# Fitting a nanobody to an Aspergillus crystallin-domain protein

The landmark of this site is a phenylalanine in a loop near the target's C-terminus, next to strands bearing a tryptophan and other hydrophobic side chains. The target is an Aspergillus beta/gamma crystallin 'Greek key' domain-containing protein, and the binder is a 115-residue nanobody. Every structure and binding verdict here is computed, with no experiment behind it.

Target sequence: MRLALSFAASALLVTLTAAAPQAQPAPKVTIYNKGEYKGEQVTFAAKGECKSIAPRIESISIPGKSDVWCQVFNNRECQGEGGRVIVDSVAQFSVEEVYPAVICNVFRD

Starting nanobody: QVQLQESGGGLVQPGGSLRLSCAASGSFSGLFFAGWYRQPPGKQREWVATIAGQDVERYADSVKGRFAISRDNAKNTVYLQMNDLKPEDTAVYYCNARKNNKESWGQGTQVTVSS

Here is the predicted structure of the unmutated complex.
Amino acid sequence: MRLALSFAASALLVTLTAAAPQAQPAPKVTIYNKGEYKGEQVTFAAKGECKSIAPRIESISIPGKSDVWCQVFNNRECQGEGGRVIVDSVAQFSVEEVYPAVICNVFRD
Amino acid sequence: QVQLQESGGGLVQPGGSLRLSCAASGSFSGLFFAGWYRQPPGKQREWVATIAGQDVERYADSVKGRFAISRDNAKNTVYLQMNDLKPEDTAVYYCNARKNNKESWGQGTQVTVSS
Repeated sequence: MRLALSFAASALLVTLTAAAPQAQPAPKVTIYNKGEYKGEQVTFAAKGECKSIAPRIESISIPGKSDVWCQVFNNRECQGEGGRVIVDSVAQFSVEEVYPAVICNVFRD
Repeated sequence: QVQLQESGGGLVQPGGSLRLSCAASGSFSGLFFAGWYRQPPGKQREWVATIAGQDVERYADSVKGRFAISRDNAKNTVYLQMNDLKPEDTAVYYCNARKNNKESWGQGTQVTVSS
């Protein structure tokens, strides 16, 4: 009595061929508490999250030719109206520019 | 919560111009980010232009030199000036704004470029 087990119906429905294009990873930004990209640092993706460093940001590194913008804040909670918009790295904020925090995003999102 | 209302869409011939407006309500002063997106018939929504802060502007390659984004903070309004319009610019145009970790989208305005 030979019955071949014949339902290798491998209906591999790989629905993982996603219909939607995968978003590229957001570029990374680094903030520093000393000028010239020195001191303590925080590296994060430009995804609109409030990021801070004590006592203030003294330099910020933004990838060259990136689609990134950042806005600095005079409080650690990124509340209220922000300061200037940054689209390029800043090697040294002036002594009058006391920004402990930043929000960064990409232009096309 | 911020609410956005687009206006200025319509039917225009190729080579024509339109100006879209996006009026914000709910104390949207100090816009950090505002942009225009469009959804052509049967296609995914695509980015068109962005203004960040007061005057940092970026454009999709397909609209550079033809479209200009601007803002009027006194009116809480963002504009998209569209010149030299082409049939491929036919889409529903949406404005988008972000402030304080909040994002808002308008309901869209139809732009149709056809002879």

Numbering runs sequentially along each chain rather than by an antibody scheme. Each mutant is made from, and compared with, the best design so far: the incumbent.

## CDR2 and neighbouring CDR1

Changing binder Gly53 to Arg is estimated to diminish binding. The glycine only grazes target Val85, and with arginine there is no reliable pose. A long, charged side chain may be hard to accommodate here. The starting design remains the incumbent.

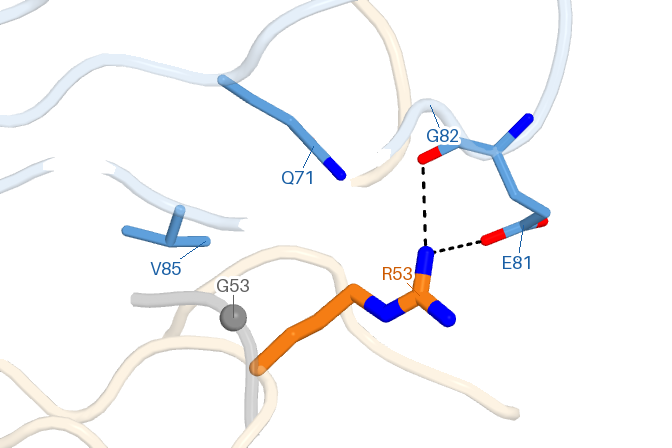
Gly53 to Arg near target Gln71, Glu81 and Val85, with the old side chain gray, the new one orange and target residues blue. Each close-up shows one of several predicted models, with close polar atoms joined by dashes; the text counts only contacts that most of the models share.

The computed verdict on Phe33 to Leu with Gly53 to Lys is reduced binding. Binder Phe33 rests against target Trp69 and Phe107, whereas the double mutant cannot be placed with confidence. A positive residue at 53 is again a suspect, but the two mutations are not separated.

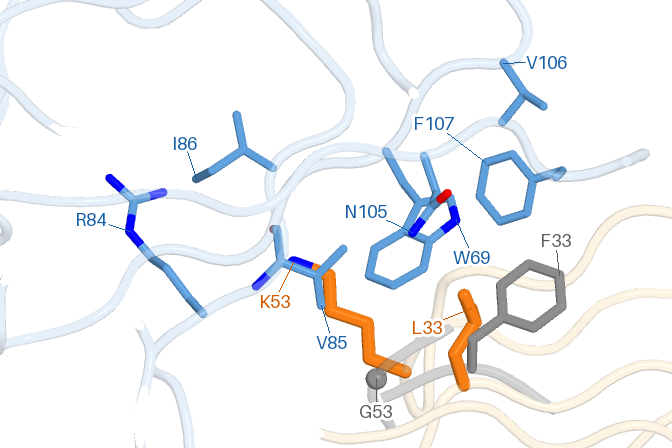
Phe33 to Leu and Gly53 to Lys, laid onto the earlier pose beside target Trp69, Val85 and Phe107.

With Ser29 to Tyr on the binder, predicted affinity roughly matches the incumbent's. Either residue just brushes target Glu81. Binder Trp47 gains packing and a backbone hydrogen bond with target Phe107, to no clear benefit, so Ser29 stays.

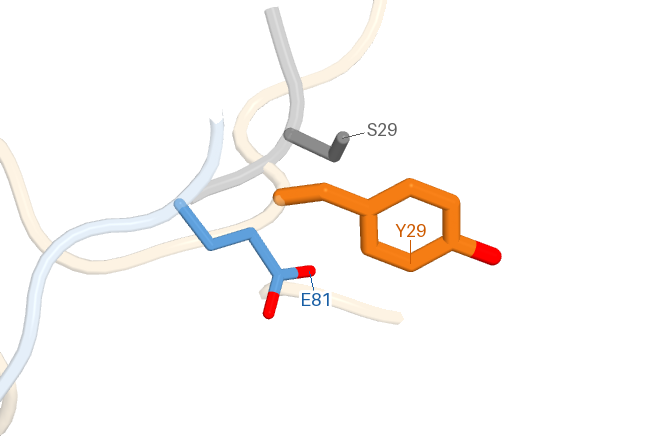
Ser29 to Tyr beside target Glu81.

Modelling Arg58 to Pro suggests poorer binding. The arginine lies against target Phe107, and the mutant has no dependable pose. Proline removes that long side chain and may also distort the backbone.

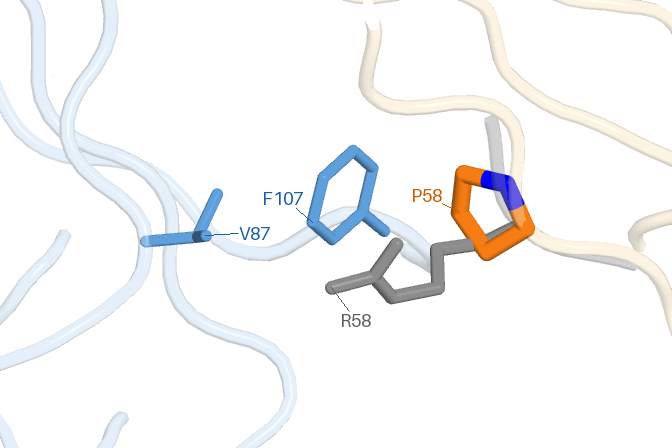
Arg58 to Pro, overlaid on the earlier pose with target Val87 and Phe107.

Thr50 to Asp is predicted to weaken binding. Threonine both touches target Phe107 and hydrogen-bonds to its backbone; with aspartate the placement becomes uncertain. Burying a carboxylate beside an aromatic ring is probably costly, and it cannot donate a hydrogen bond as a hydroxyl can.

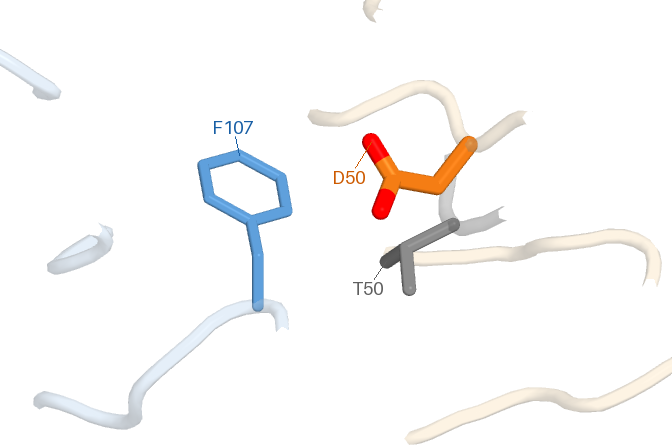
Thr50 to Asp beside target Phe107.

For Ala52 to Val, the modelled verdict is improved binding. Valine keeps alanine's contacts with target Trp69 and Phe107 and also reaches Val85, so its extra methyl groups plausibly fill a hydrophobic gap. This mutant becomes the incumbent.

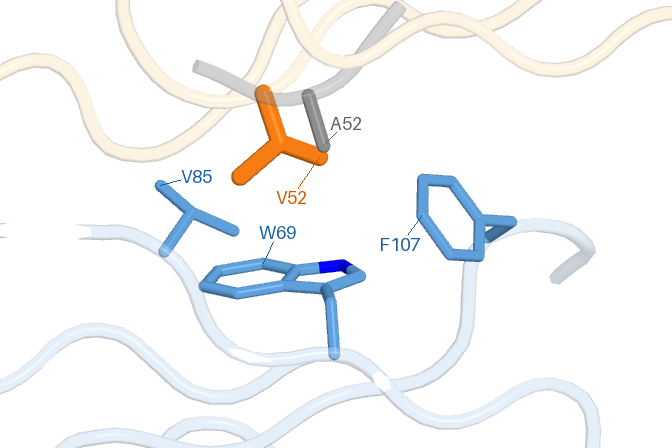
Ala52 to Val among target Trp69, Val85 and Phe107.

Mutate binder Val56 to Ile, and predicted affinity falls. Isoleucine adds target Val87 to the existing contacts with Val85 and Phe107. Elsewhere, binder Phe32 picks up target Gln71, but binder Tyr37 loses its hydrogen bond to the target's Asp109 backbone. That loss may outweigh the added packing, and the incumbent stands.

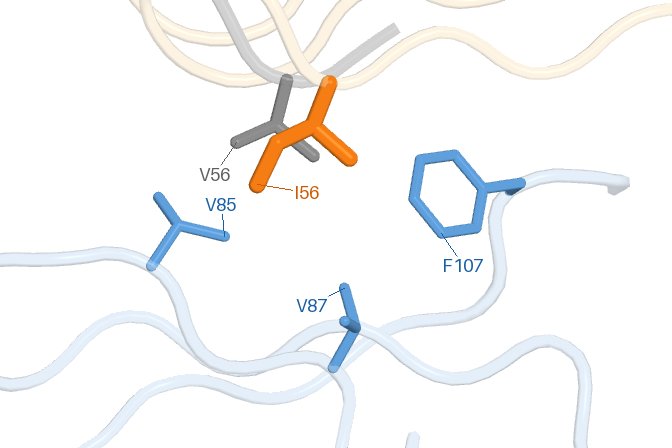
Val56 to Ile with target Val85, Val87 and Phe107.

## Around the target's aromatics and terminal aspartate

Evaluating Phe33 to Met with Lys99 to Arg suggests better predicted binding. In the incumbent, Phe33 touches only target Trp69, while the flexible methionine reaches Phe107 too. Neither residue at binder position 99 makes a lasting contact. Methionine is the tempting explanation, but it is not tested alone. Both mutations carry forward.

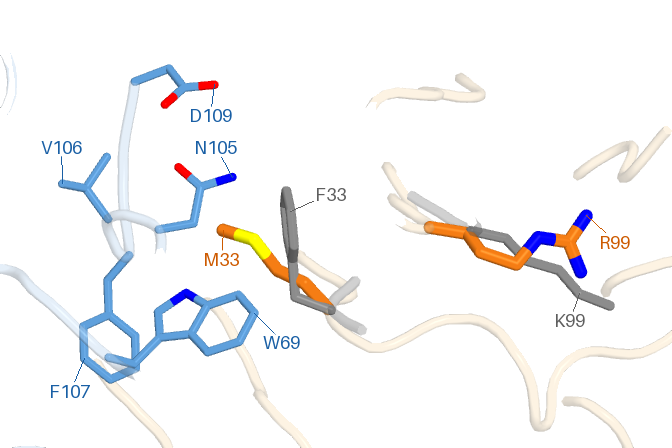
Phe33 to Met and Lys99 to Arg, with target Trp69, Asn105, Phe107 and Asp109.

Arg98 to Tyr is estimated to diminish binding sharply. The arginine forms a salt bridge with target Asp109, the last residue of that chain. Neutral tyrosine cannot replace this pairing, which may be why no convincing pose emerges.

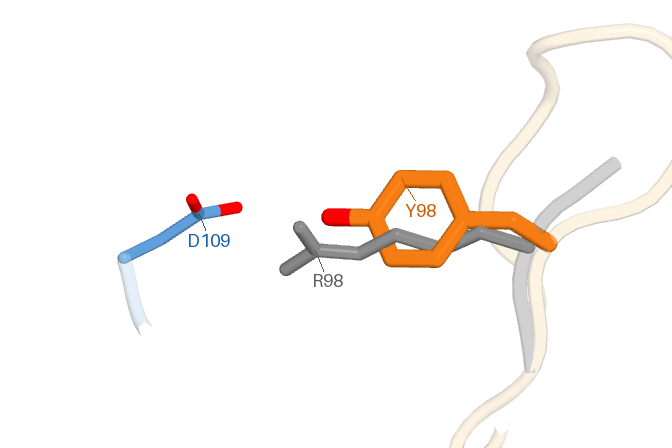
Arg98 to Tyr, laid onto the earlier pose beside target Asp109.

The computed verdict on Val52 to Tyr is greatly reduced binding. Valine nestles among target Trp69, Val85 and Phe107, while the tyrosine mutant finds no reliable placement. A space that suits valine better than alanine is apparently still too tight for a phenol ring.

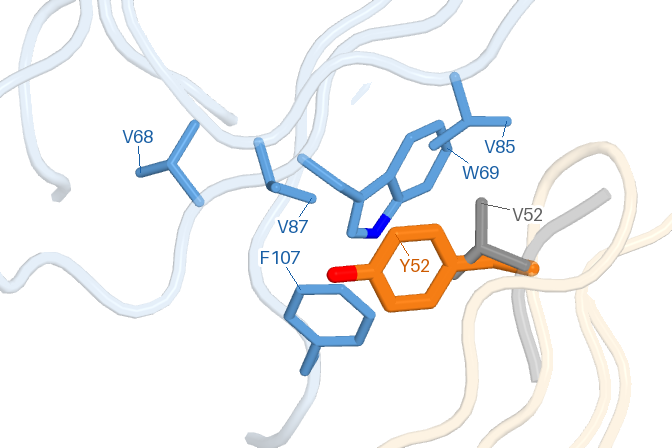
Val52 to Tyr, overlaid on the earlier pose with target Trp69, Val85 and Phe107.

With Phe32 to Val and Arg98 to Ile together, predicted affinity drops far below the incumbent's. The mutations remove both the ring that meets target Phe73 and Ile103 and the charge that pairs with Asp109. The resulting pose is uncertain, and either loss could contribute.

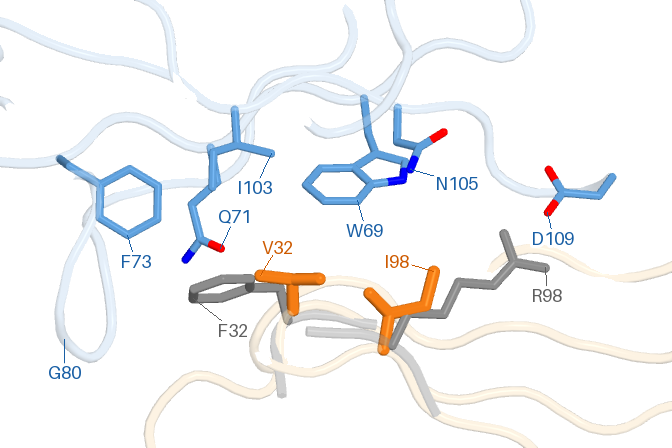
Phe32 to Val and Arg98 to Ile on the earlier pose, with target Phe73, Ile103 and Asp109.

Modelling Phe32 to Trp suggests essentially unchanged binding. The larger ring retains target Phe73 and Ile103 and adds Trp69, but binder Met33 loses target Phe107. These changes may cancel, and Phe32 stays.

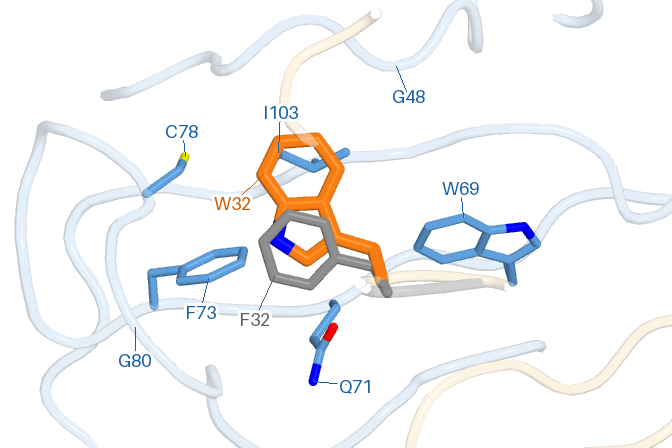
Phe32 to Trp among target Trp69, Phe73 and Ile103.

Arg58 to Leu is predicted to weaken binding severely. Arginine's contact with target Phe107 gives way to a complex with no trustworthy pose. Since proline also fares badly, arginine's reach or charge probably matters; a guanidinium group can interact with an aromatic face in ways leucine cannot.

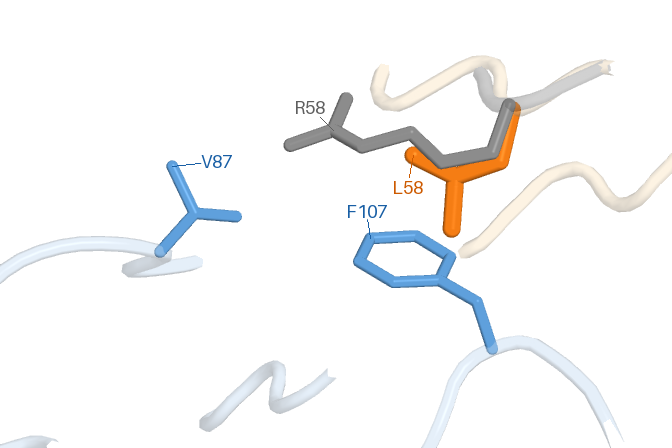
Arg58 to Leu, laid onto the earlier pose near target Val87 and Phe107.

For Phe32 to Ser, the modelled verdict is reduced binding. The pose shifts, with serine touching target Trp69 in place of Phe73 and Ile103, and binder Met33 loses target Phe107. Given that tryptophan is tolerated, this position seems to prefer a large aromatic surface.

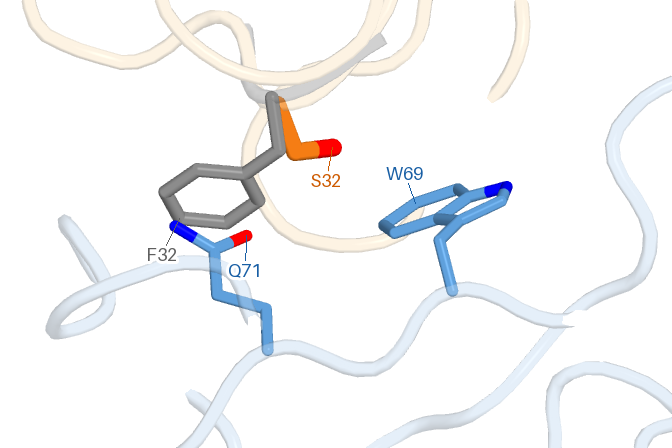
Phe32 to Ser, with the old binder laid onto the new pose beside target Trp69 and Gln71.

## CDR3 and the adjoining hydrophobic surface

Change binder Asn101 to Thr, and predicted affinity rises. Asparagine scarcely reaches target Gly48, whereas threonine sits against Gly48 and Glu49, and binder Phe32 gains target Trp69. The compact, branched side chain may fit this edge more closely. Thr101 joins the incumbent.

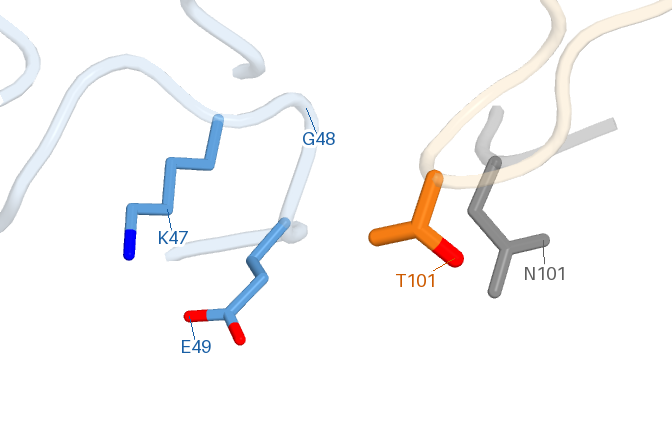
Asn101 to Thr beside target Lys47, Gly48 and Glu49.

Modelling Met33 to Ala with Val56 to Ile suggests better binding. Alanine keeps target Trp69 but gives up Phe107, while isoleucine retains Val85 and Phe107. The pose shifts: binder Phe32 trades target Phe73 and Ile103 for Gln71 and Val85, binder Arg98 gains a hydrogen bond to target Asn105, and binder Thr101 leaves target Gly48.

Ile56 alone loses in an earlier background, so its effect may depend on its neighbours. Perhaps a smaller residue at 33 lets the nanobody reseat, but the credit belongs to the pair, and both are kept.

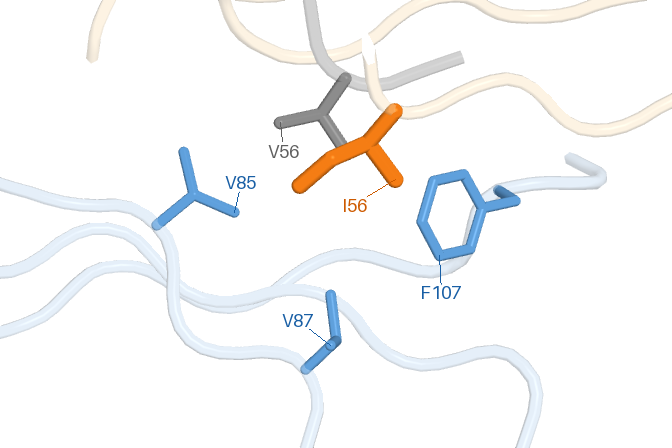
Val56 to Ile beside target Val85, Val87 and Phe107.

Arg99 to Tyr with Asn100 to Glu is estimated to leave binding about the same. Binder position 99 still has no steady partner. Asn100 touches target Phe73 and hydrogen-bonds to the backbones of Cys78 and Gly80; glutamate keeps only the Gly80 bond and leans on Gln79. The exchange looks roughly even, and neither mutation is adopted.

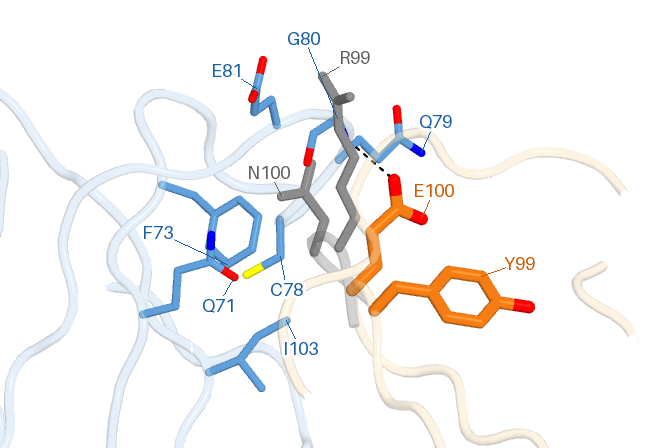
Arg99 to Tyr and Asn100 to Glu, with target Phe73, Cys78, Gln79 and Gly80.

The computed verdict on Arg98 to Ile alone is greatly reduced binding. Arginine supplies packing and a hydrogen bond at target Asn105, plus the Asp109 salt bridge, whereas isoleucine merely skims Trp69. Together with the tyrosine mutant, this argues for a long, positive hydrogen-bond donor here.

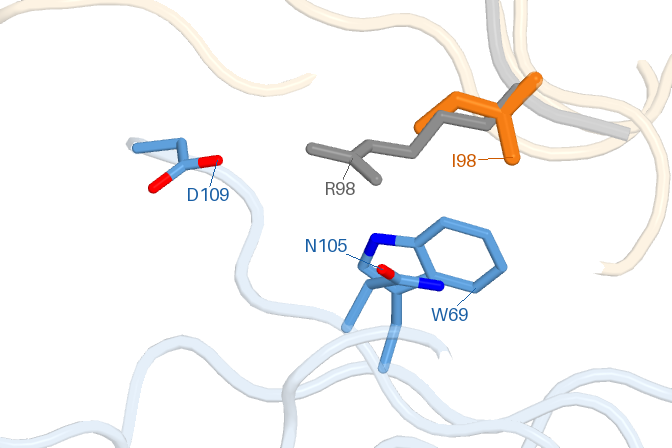
Arg98 to Ile with target Trp69, Asn105 and Asp109.

## The edge of CDR1

With Leu31 to Phe on the binder, predicted affinity increases over the incumbent's, and the mutation is kept. Neither side chain consistently touches the target, so the contacts do not explain the gain.

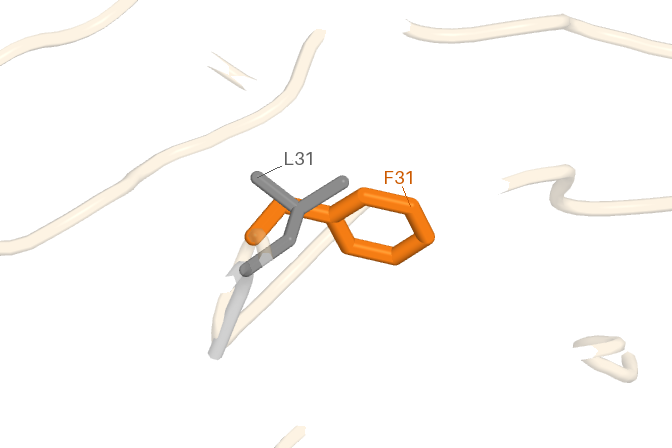
Leu31 to Phe, with no target residue close enough to draw.

## The whole interface

The best design overall carries Leu31 to Phe, Phe33 to Ala, Ala52 to Val, Val56 to Ile, Lys99 to Arg and Asn101 to Thr. Its interface is modelled with confidence, and its predicted binding is far better than the starting nanobody's.

Final nanobody: QVQLQESGGGLVQPGGSLRLSCAASGSFSGFFAAGWYRQPPGKQREWVATIVGQDIERYADSVKGRFAISRDNAKNTVYLQMNDLKPEDTAVYYCNARRNTKESWGQGTQVTVSS

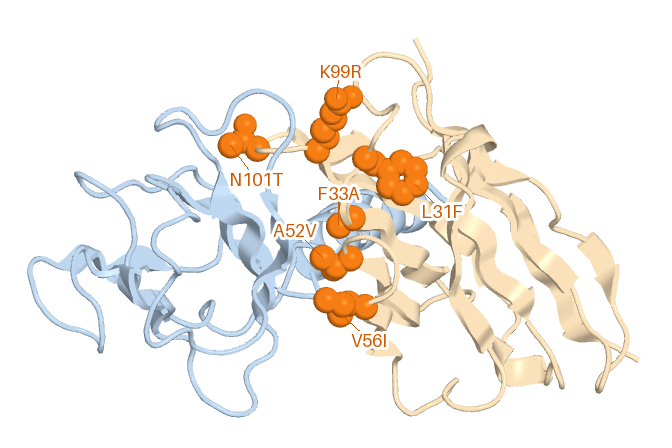
The final complex, with the target pale blue, the binder pale orange and side chains that differ from the start as orange spheres.

The predictions favor a binder that encloses target Phe107 and covers neighbouring Trp69 and Val85. That means a medium-sized hydrophobic residue at binder position 52, an aliphatic one at 56 and arginine at 58, with Thr50 and Trp47 hydrogen-bonding to the target's Phe107 backbone. In CDR1 they favor an aromatic at 32, while 33 can be small, at least alongside Ile56.

In CDR3 they strongly favor Arg98. It pairs with target Asp109 in earlier poses but engages Trp69 and Asn105 in the final one, so its value probably goes beyond the salt bridge. Threonine is preferred to asparagine at binder position 101.

The binder changes to avoid, on these predictions, are replacing Arg58 or Arg98, shrinking Phe32, and introducing aspartate at 50, a bulky ring at 52 or a long positive side chain at 53.